The starting design is a nanobody modelled against a PIN domain-containing protein from Pedobacter.

Target sequence, possibly a single domain of the protein: MTLLLDTNIILDIILVREPFFQDSSKIFELIDGTIIKRCITASSITDIYYIVKKNSGHSNAISFIESLIITVDPLNVNRDTITLALHSNFSDFEDAVQSASAELNNVDFIISRNTKDFTAGKIPAQTPTDFLKKHKNN

Starting nanobody: EVQLVESGGGLVQPGGSLTLSCAASGSTFHLIVMAWYRQAPGKKRELVAGISSIDAINYADSVKGRFTISRDNAKNSVYLQMNSLRAEDTAVYYCAVIIRSRDRFVHWGQGTLVTVSS

The predicted pose of the binder on its target:
């Protein structure tokens, strides 16, 4: 099973932001009898960099990203991704790019706080809470 | 593997103070978040305070201004200074850590009881 993690899933963890911190953290635990692949777009990584740098400086941002990519696989955002996003019905282009990246990489679910942001796309979105309810915690 | 040792719980009067400690030990790991949760009888476990590797701090509204979280990276330890304790602070307090891992991301301590009573 392959998940694309929206930028805020990662930020909720590293910034310790409730109400989503606990369930977002549980997304990284193995679900019983299932192998979970966790992905993030390259553009989300640059967004995470700037937010962490603003909070704690360049060195801490680089260190966090090094840690992140051990457990989460970066996905490309390339011409095909951009072309698919440009022809979508999304009103927010960043969400269009996330949905296009998910589609082109055979992602099963987008994990996001705001699932309504992804209803225009083909890949279903779930909150951390709803995903955990449907797929059982470890 | 990672082991968590909590200490500092006990019985205290309303208005009193306690310091909780949690030390993480084991093989090589990189701590991302260290946090304190609590669970009162019949209630769900709730976040009390958390501190991340980038020094972001969050407090539950119910403890803000009374509790202070801190860490010592050299000792892989997190501390919770609890001041102005109230009866509603009575709970089992759990240390939780988030480490870099593909298998088990969240680790929990065994819990330490804090009782606030006259």
């Amino acid at each position: 099973m392959t998940l694309l993690l929206d930028t805020n899933i990662i930020l909720d963890i590293i910034l310790v932001r409730e109400p989503f911190f606990q369930d977002s953290s549980k997304i990284f635990e193995l679900i019983d009898g299932t192998i979970i692949k966790r992905c993030i777009t390259a553009s989300s990584i640059t967004d995470i960099y700037y937010i962490v740098k603003k909070n704690s400086g360049h060195s801490n941002a680089i260190s966090f990203i090094e840690s992140l990519i051990i457990t989460v696989d970066p996905l490309n955002v390339n011409r095909d991704t951009i072309t698919l996003a440009l022809h979508s019905n999304f009103s927010d282009f960043e969400d269009a790019v996330q949905s296009a990246s998910a589609e082109l990489n055979n992602v099963d679910f987008i994990i996001s706080r705001n699932t309504k942001d992804f209803t225009a796309g083909k890949i279903p979105a779930q909150t951390p809470t709803d995903f955990l309810k449907k797929h059982k915690n470890n | 593997e990672v082991q968590l040792v909590e200490s500092g719980g006990g019985l205290v009067q309303p208005g009193g103070s306690l310091t909780l400690s949690c030390a993480a030990s084991g093989s090589t790991f990189h701590l991302i978040v260290m946090a304190w949760y609590r669970q009162a009888p019949g209630k769900k476990r709730e976040l009390v305070a958390g501190i991340s590797s980038i020094d972001a701090i969050n407090y539950a509204d119910s403890v803000k201004g009374r509790f202070t979280i801190s860490r010592d990276n050299a000792k892989n330890s997190v501390y919770l200074q609890m001041n102005s304790l109230r009866a509603e602070d009575t709970a089992v307090y759990y240390c939780a850590v988030i480490i870099r891992s593909r298998d088990r991301f969240v680790h929990w301590g065994q819990g330490t009881l804090v009782t606030v009573s006259s």

All structures and effects on binding described here are inferred by computation, not observed in experiments. Residues are numbered sequentially along each chain, not by an antibody scheme.

The nanobody uses its three binding loops (CDRs) and part of its framework. CDR2 lies along target Ile14, Leu15 and Val16, making hydrogen bonds to that stretch of backbone. Binder Val33, Tyr37 and Ile98 gather around target Phe21, while CDR3 extends over target Ser25, Phe28 and Glu29 and across to Ser67, Ile70 and Thr71. Each design mutates the baseline, the best nanobody up to that point.

## Design 1: R100M

Binder Arg100, in CDR3, hydrogen-bonds to target Ser67 and rests against Ser67, Ile70 and Thr71. What happens when it becomes methionine?

The modelled interaction gets much stronger, and R100M enters the baseline. Met100 lies against target Phe64, Ser67 and Leu68, a largely nonpolar patch that probably suits it better than a charged arginine. CDR1 also gains contacts with target Phe64, Ser67 and Ile70, although binder Asp103 loses its backbone hydrogen bond to target Leu30.

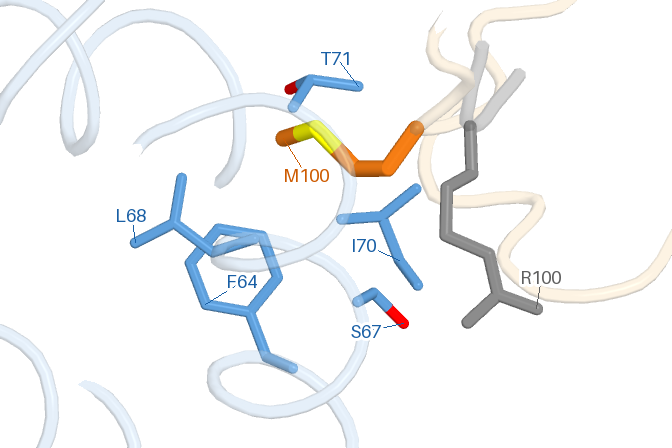
R100M, with the old side chain in gray, the new one in orange, and target Phe64, Ser67, Leu68, Ile70 and Thr71 in blue. Only one of the repeated predictions is pictured each time, with dashes for its possible hydrogen bonds; the description keeps to bonds found in a majority of the models.

## Design 2: S52V

In CDR2, Ser52 touches target Ile14 and hydrogen-bonds to its backbone. How does valine fare here?

This is a far poorer predicted binder, so the baseline stands. No reliable pose emerges, but valine has no hydroxyl to make the hydrogen bond, and its branched side chain may crowd the site.

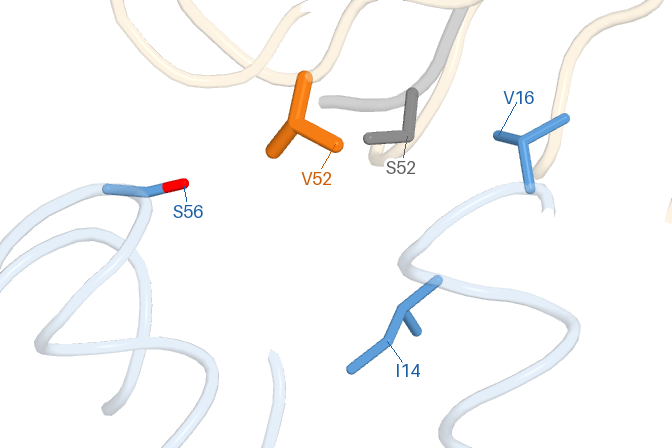
S52V beside target Ile14, Val16 and Ser56.

## Design 3: S52I and S101L

Isoleucine replaces Ser52, the binder's link to the backbone of target Ile14, and leucine replaces CDR3's Ser101, which only grazes target Arg38, Ile70 and Thr71. What does the pair do?

The modelled interaction gets much weaker, and neither mutation is kept. The nanobody cannot be placed with confidence. Losing the small, hydrogen-bonding Ser52 is a plausible cause, though the effect of S101L cannot be separated.

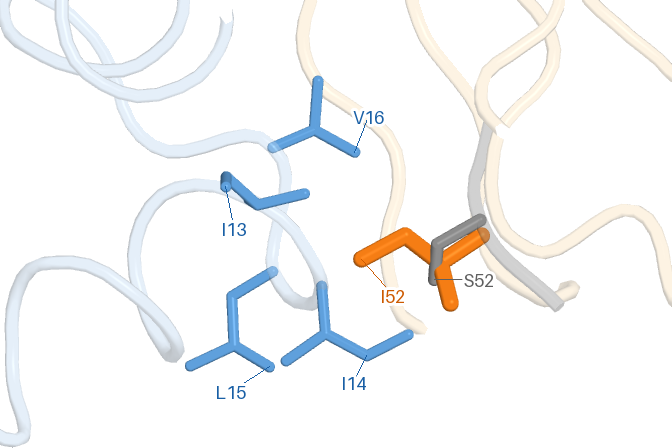
S52I laid onto the baseline's pose, with target Ile13, Ile14, Leu15 and Val16.

## Design 4: I32M

Ile32 in CDR1 leans on target Phe64. What comes of a longer, unbranched methionine?

The result is a poorer predicted binder, and isoleucine stays. Met32 still meets target Phe64 and also reaches Ile14, so the contacts alone do not explain the decline. Holding a more flexible side chain in place may cost more than the added contact returns.

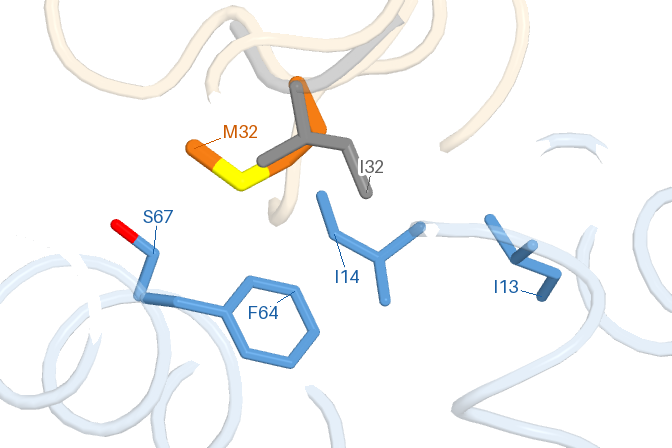
I32M with target Ile13, Ile14, Phe64 and Ser67.

## Design 5: N58S and F105L

Asn58 in CDR2 touches target Val16 and hydrogen-bonds to its backbone, while Phe105 in CDR3 covers target Ile13, Ser25 and Phe28. What if they shrink to serine and leucine, respectively?

Predicted binding stays about the same, and the baseline is retained. Ser58 preserves the bond to target Val16, and Leu105 sits against target Phe28 and Thr71. Elsewhere, binder Leu47 gains contact with target Gln22, while binder Val33, Met100 and Arg102 give up some interactions. The mutations may each be tolerated, or their effects may cancel.

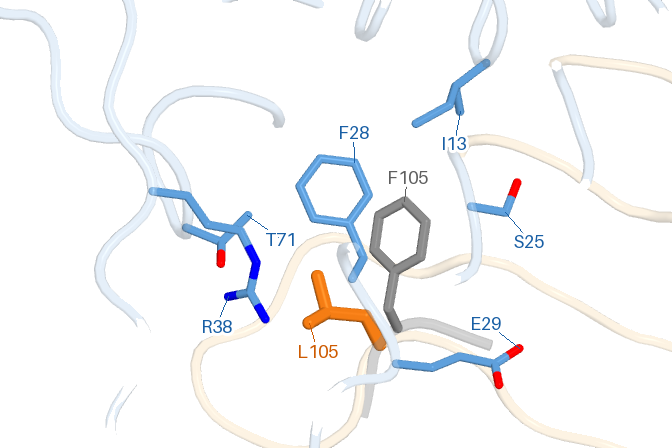
F105L among target Ile13, Ser25, Phe28, Glu29, Arg38 and Thr71.

## Design 6: I51L

Ile51 in CDR2 makes only glancing contact with target Val16. How does leucine compare?

The modelled interaction is essentially unchanged, and the mutation is left behind. Leu51 is just as marginal to the interface, which probably explains why its shape matters little.

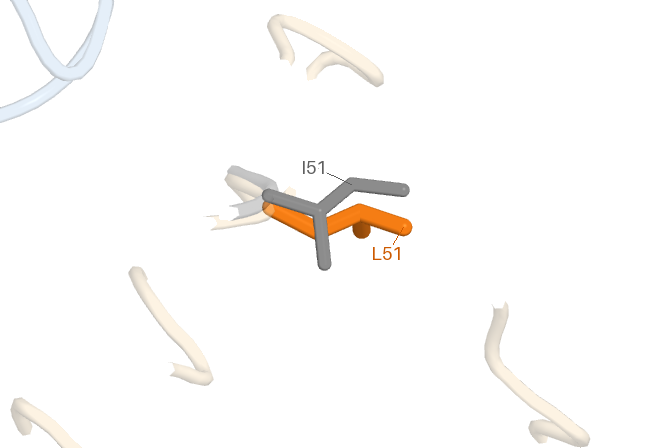
I51L, with no target residue near enough to be drawn.

## Design 7: N58G

Binder Asn58 lies against target Val16 and bonds to its backbone. What follows when glycine removes the side chain altogether?

This is a better predicted binder and becomes the baseline. Gly58 hardly reaches target Val16, but framework Leu47 now touches target Gln22 and bonds to it through its own backbone. Binder Val33 and Met100 lose touch with target Val16 and Phe64, respectively, and binder Arg102 loses its bond to target Ile70. Glycine may let this particular nanobody settle more comfortably, though such mixed changes leave the cause uncertain.

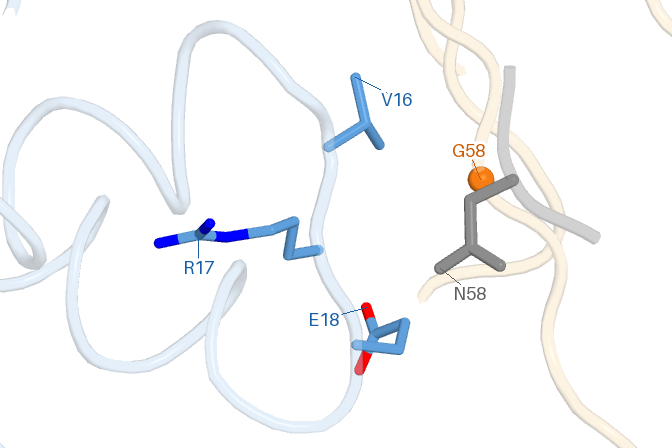
N58G near target Val16, Arg17 and Glu18.

## Design 8: R102L

Arg102 in CDR3 now only brushes target Ile70 and Thr71. What does a nonpolar leucine do in its place?

Little changes in predicted binding, so arginine remains. Leu102 does rest on target Ile70, but the contact may be too peripheral to add much.

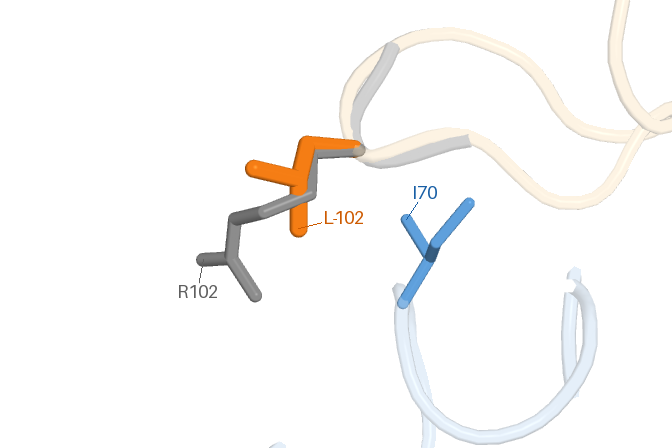
R102L next to target Ile70.

## Design 9: S53N

Ser53 in CDR2 is only just in reach of target Ile14. How does the design respond to asparagine?

The modelled interaction holds roughly level, and the baseline stays. Asn53 scarcely engages the target either. Binder Met100 and Phe105 pick up target Phe64 and Ile13, respectively, while the backbone of binder Ile54 loses its bond to target Ser56, changes that may offset each other.

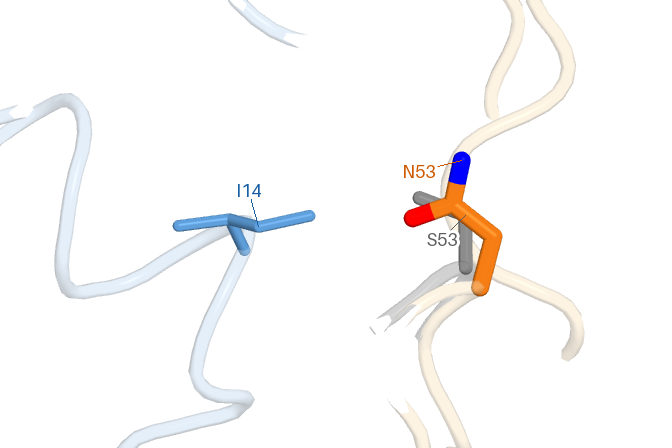
S53N beside target Ile14.

## Design 10: F29E and I98L

Phe29 in CDR1 has no consistent contact with the target, whereas Ile98 in CDR3 presses on target Phe21. What is the effect of glutamate at the first position and leucine at the second?

The modelled interaction gets stronger, and both mutations are carried forward. Glu29 finds no steady partner and Leu98 still meets target Phe21, so the contacts offer no clear explanation. Leucine might fit the ring better, or glutamate might influence its loop, but neither can be credited alone.

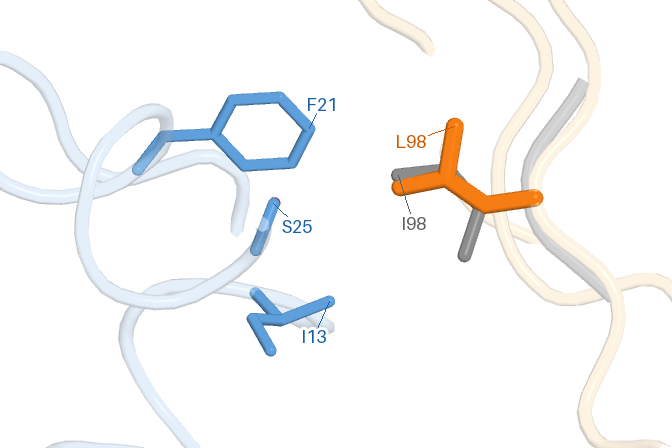
I98L with target Ile13, Phe21 and Ser25.

## Design 11: M100L

In this baseline, binder Met100 nestles against target Phe28, Ser67 and Leu68. What happens with leucine?

It gives a comparable predicted binder, and methionine is retained. Leu100 touches the same residues, suggesting that the patch suits a nonpolar side chain of about this size, with no special need for sulfur.

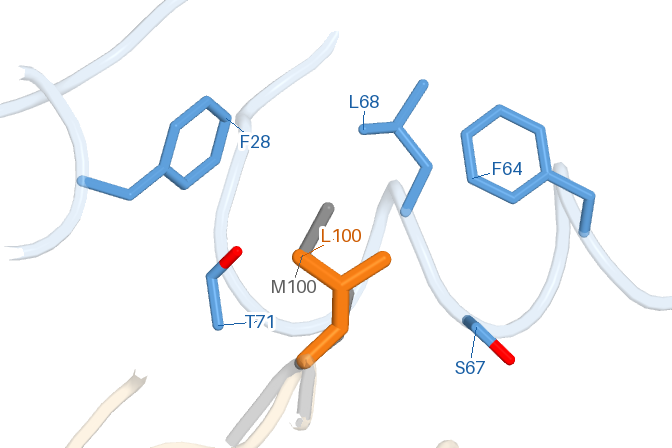
M100L among target Phe28, Phe64, Ser67, Leu68 and Thr71.

## Design 12: S52F

Binder Ser52 still sits against target Ile14, bonded to its backbone. How does an aromatic ring fare there?

The modelled interaction becomes far weaker, and the mutation is dropped. Phe52 touches target Ile14 and Val52 without the hydrogen bond, while binder Ile54 loses contact with both. The bond from binder Leu47 to target Gln22 also disappears. The ring seems to displace a neighbor from surface it already covers.

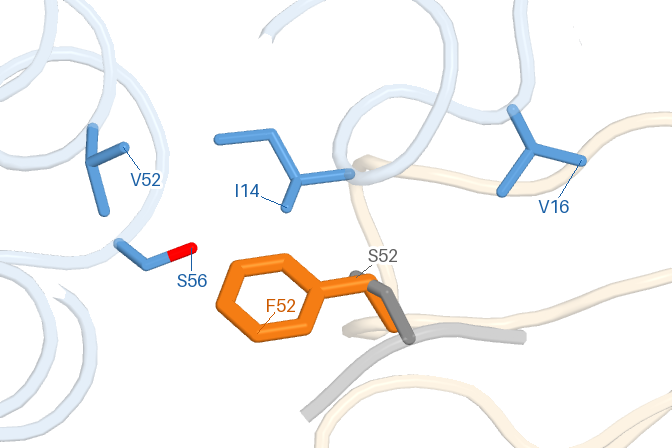
S52F with target Ile14, Val16, Val52 and Ser56.

## Design 13: S52I and L98F

Binder Ser52, bonded to target Ile14, becomes isoleucine, and binder Leu98, resting on target Phe21, becomes phenylalanine. Where does that leave the design?

It is a much poorer predicted binder, and the baseline holds. The nanobody adopts a different pose, with Ile52 on target Phe28 and Thr71, and Phe98 on target Ser63, Phe64 and Ser67. Added bulk at either position, or the missing hydroxyl, may disfavor the earlier arrangement.

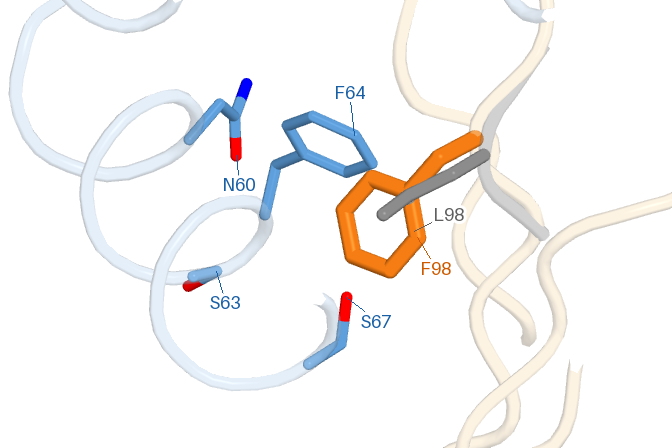
L98F with the old binder laid onto the new pose, near target Asn60, Ser63, Phe64 and Ser67.

## Design 14: G58N and V106T

Binder Gly58 only skims target Val16, and Val106 in CDR3 lies against target Glu29. What results from restoring Asn58 while introducing Thr106?

The modelled interaction is about as strong as before, so neither is adopted. Asn58 regains its bond to the backbone of target Val16, Thr106 hydrogen-bonds to target Glu29, and binder Leu47 loses its hold on target Gln22. These changes may balance, or glycine's advantage may depend on the surrounding sequence.

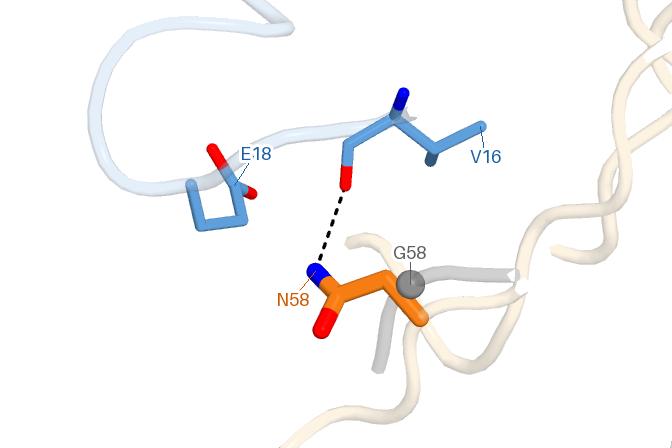
G58N beside target Val16 and Glu18.

## Design 15: H30T and S52L

His30 in CDR1 hydrogen-bonds to target Ser67 and also touches Ile70, while binder Ser52 bonds to target Ile14. How do threonine and leucine perform in their respective places?

Together they make a far poorer predicted binder and are discarded. There is no dependable pose to inspect. The other Ser52 replacements point to S52L as a likely cause, leaving the effect of H30T unknown.

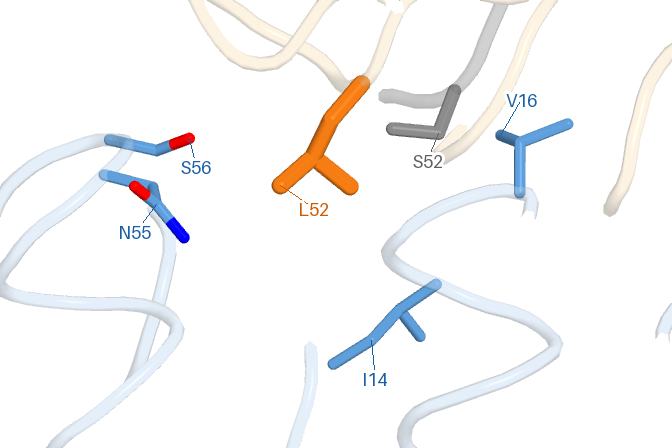
S52L with target Ile14, Val16, Asn55 and Ser56.

## Design 16: V106T

Binder Val106 contacts target Glu29. What does the similarly shaped threonine do on its own?

Predicted binding hardly moves, and valine stays. Thr106 keeps the contact and adds a hydrogen bond to target Glu29, perhaps merely replacing bonds to water. This makes it less likely that threonine masks a cost of Asn58 in design 14.

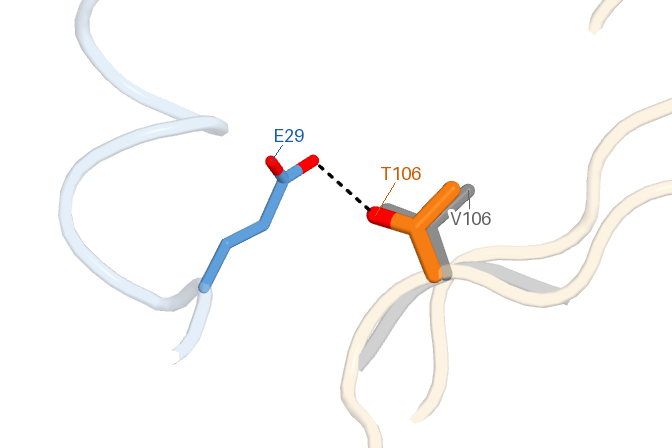
V106T next to target Glu29.

## Design 17: S52R

Binder Ser52 offers a short hydroxyl side chain to the backbone of target Ile14. What about arginine, a long, charged hydrogen-bond donor?

The modelled interaction gets much weaker, so serine remains. Arg52 touches target Ile14 but bonds to target Ser56 instead. The pose shifts, and binder Ile54 loses its packing against target Ile14, Val52 and Ser56. Arginine is probably too long to reproduce serine's geometry.

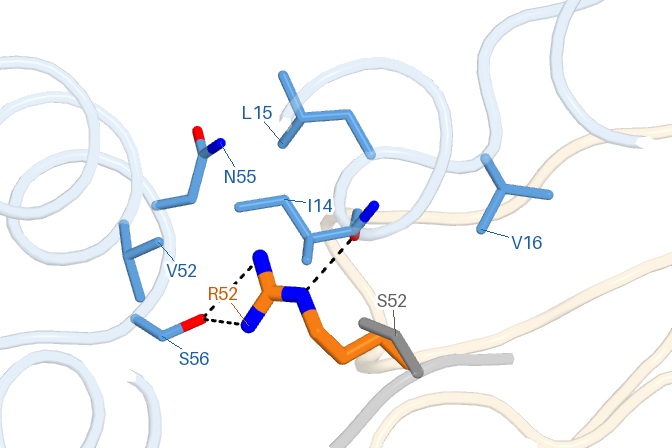
S52R among target Ile14, Leu15, Val16, Val52, Asn55 and Ser56.

## The final design and what the predictions favor

Design 10, carrying F29E, N58G, I98L and R100M, is the best overall. It is a far better predicted binder than the starting nanobody, and its interface is modelled with confidence.

Final sequence: EVQLVESGGGLVQPGGSLTLSCAASGSTEHLIVMAWYRQAPGKKRELVAGISSIDAIGYADSVKGRFTISRDNAKNSVYLQMNSLRAEDTAVYYCAVLIMSRDRFVHWGQGTLVTVSS

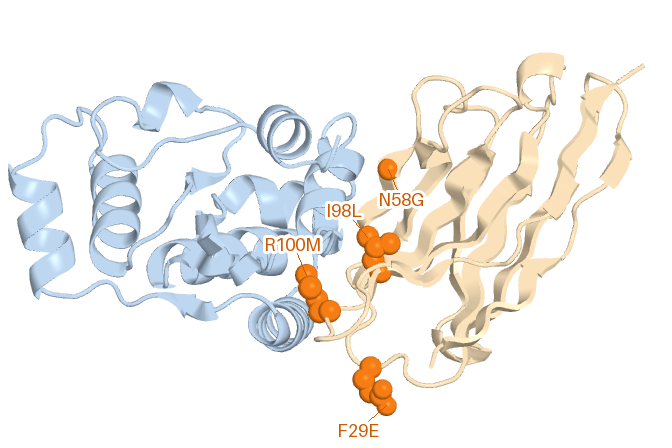
The whole final complex, with the target in pale blue, the binder in pale orange and side chains that differ from the start as orange spheres.

The predictions favor a nonpolar residue, methionine or leucine, at binder position 100, facing target Phe28, Ser67 and Leu68. They also favor a small serine at position 52, bonded to the backbone of target Ile14 and leaving room for binder Ile54 to pack alongside.

Around these, the preferred model places binder Val33, Leu47 and Leu98 on target Phe21, Ile32 on target Phe64, Phe105 on target Ser25 and Phe28, and His30 in a hydrogen bond with target Ser67. Leu98 is supported only together with binder Glu29. Glycine at position 58 helps when introduced, but may not be essential.

Above all, the predictions argue against larger side chains at binder position 52, whether aliphatic, aromatic or charged, and against arginine at 100. Methionine at 32 is also disfavored, and added contacts at 102 or 106 bring no clear predicted gain.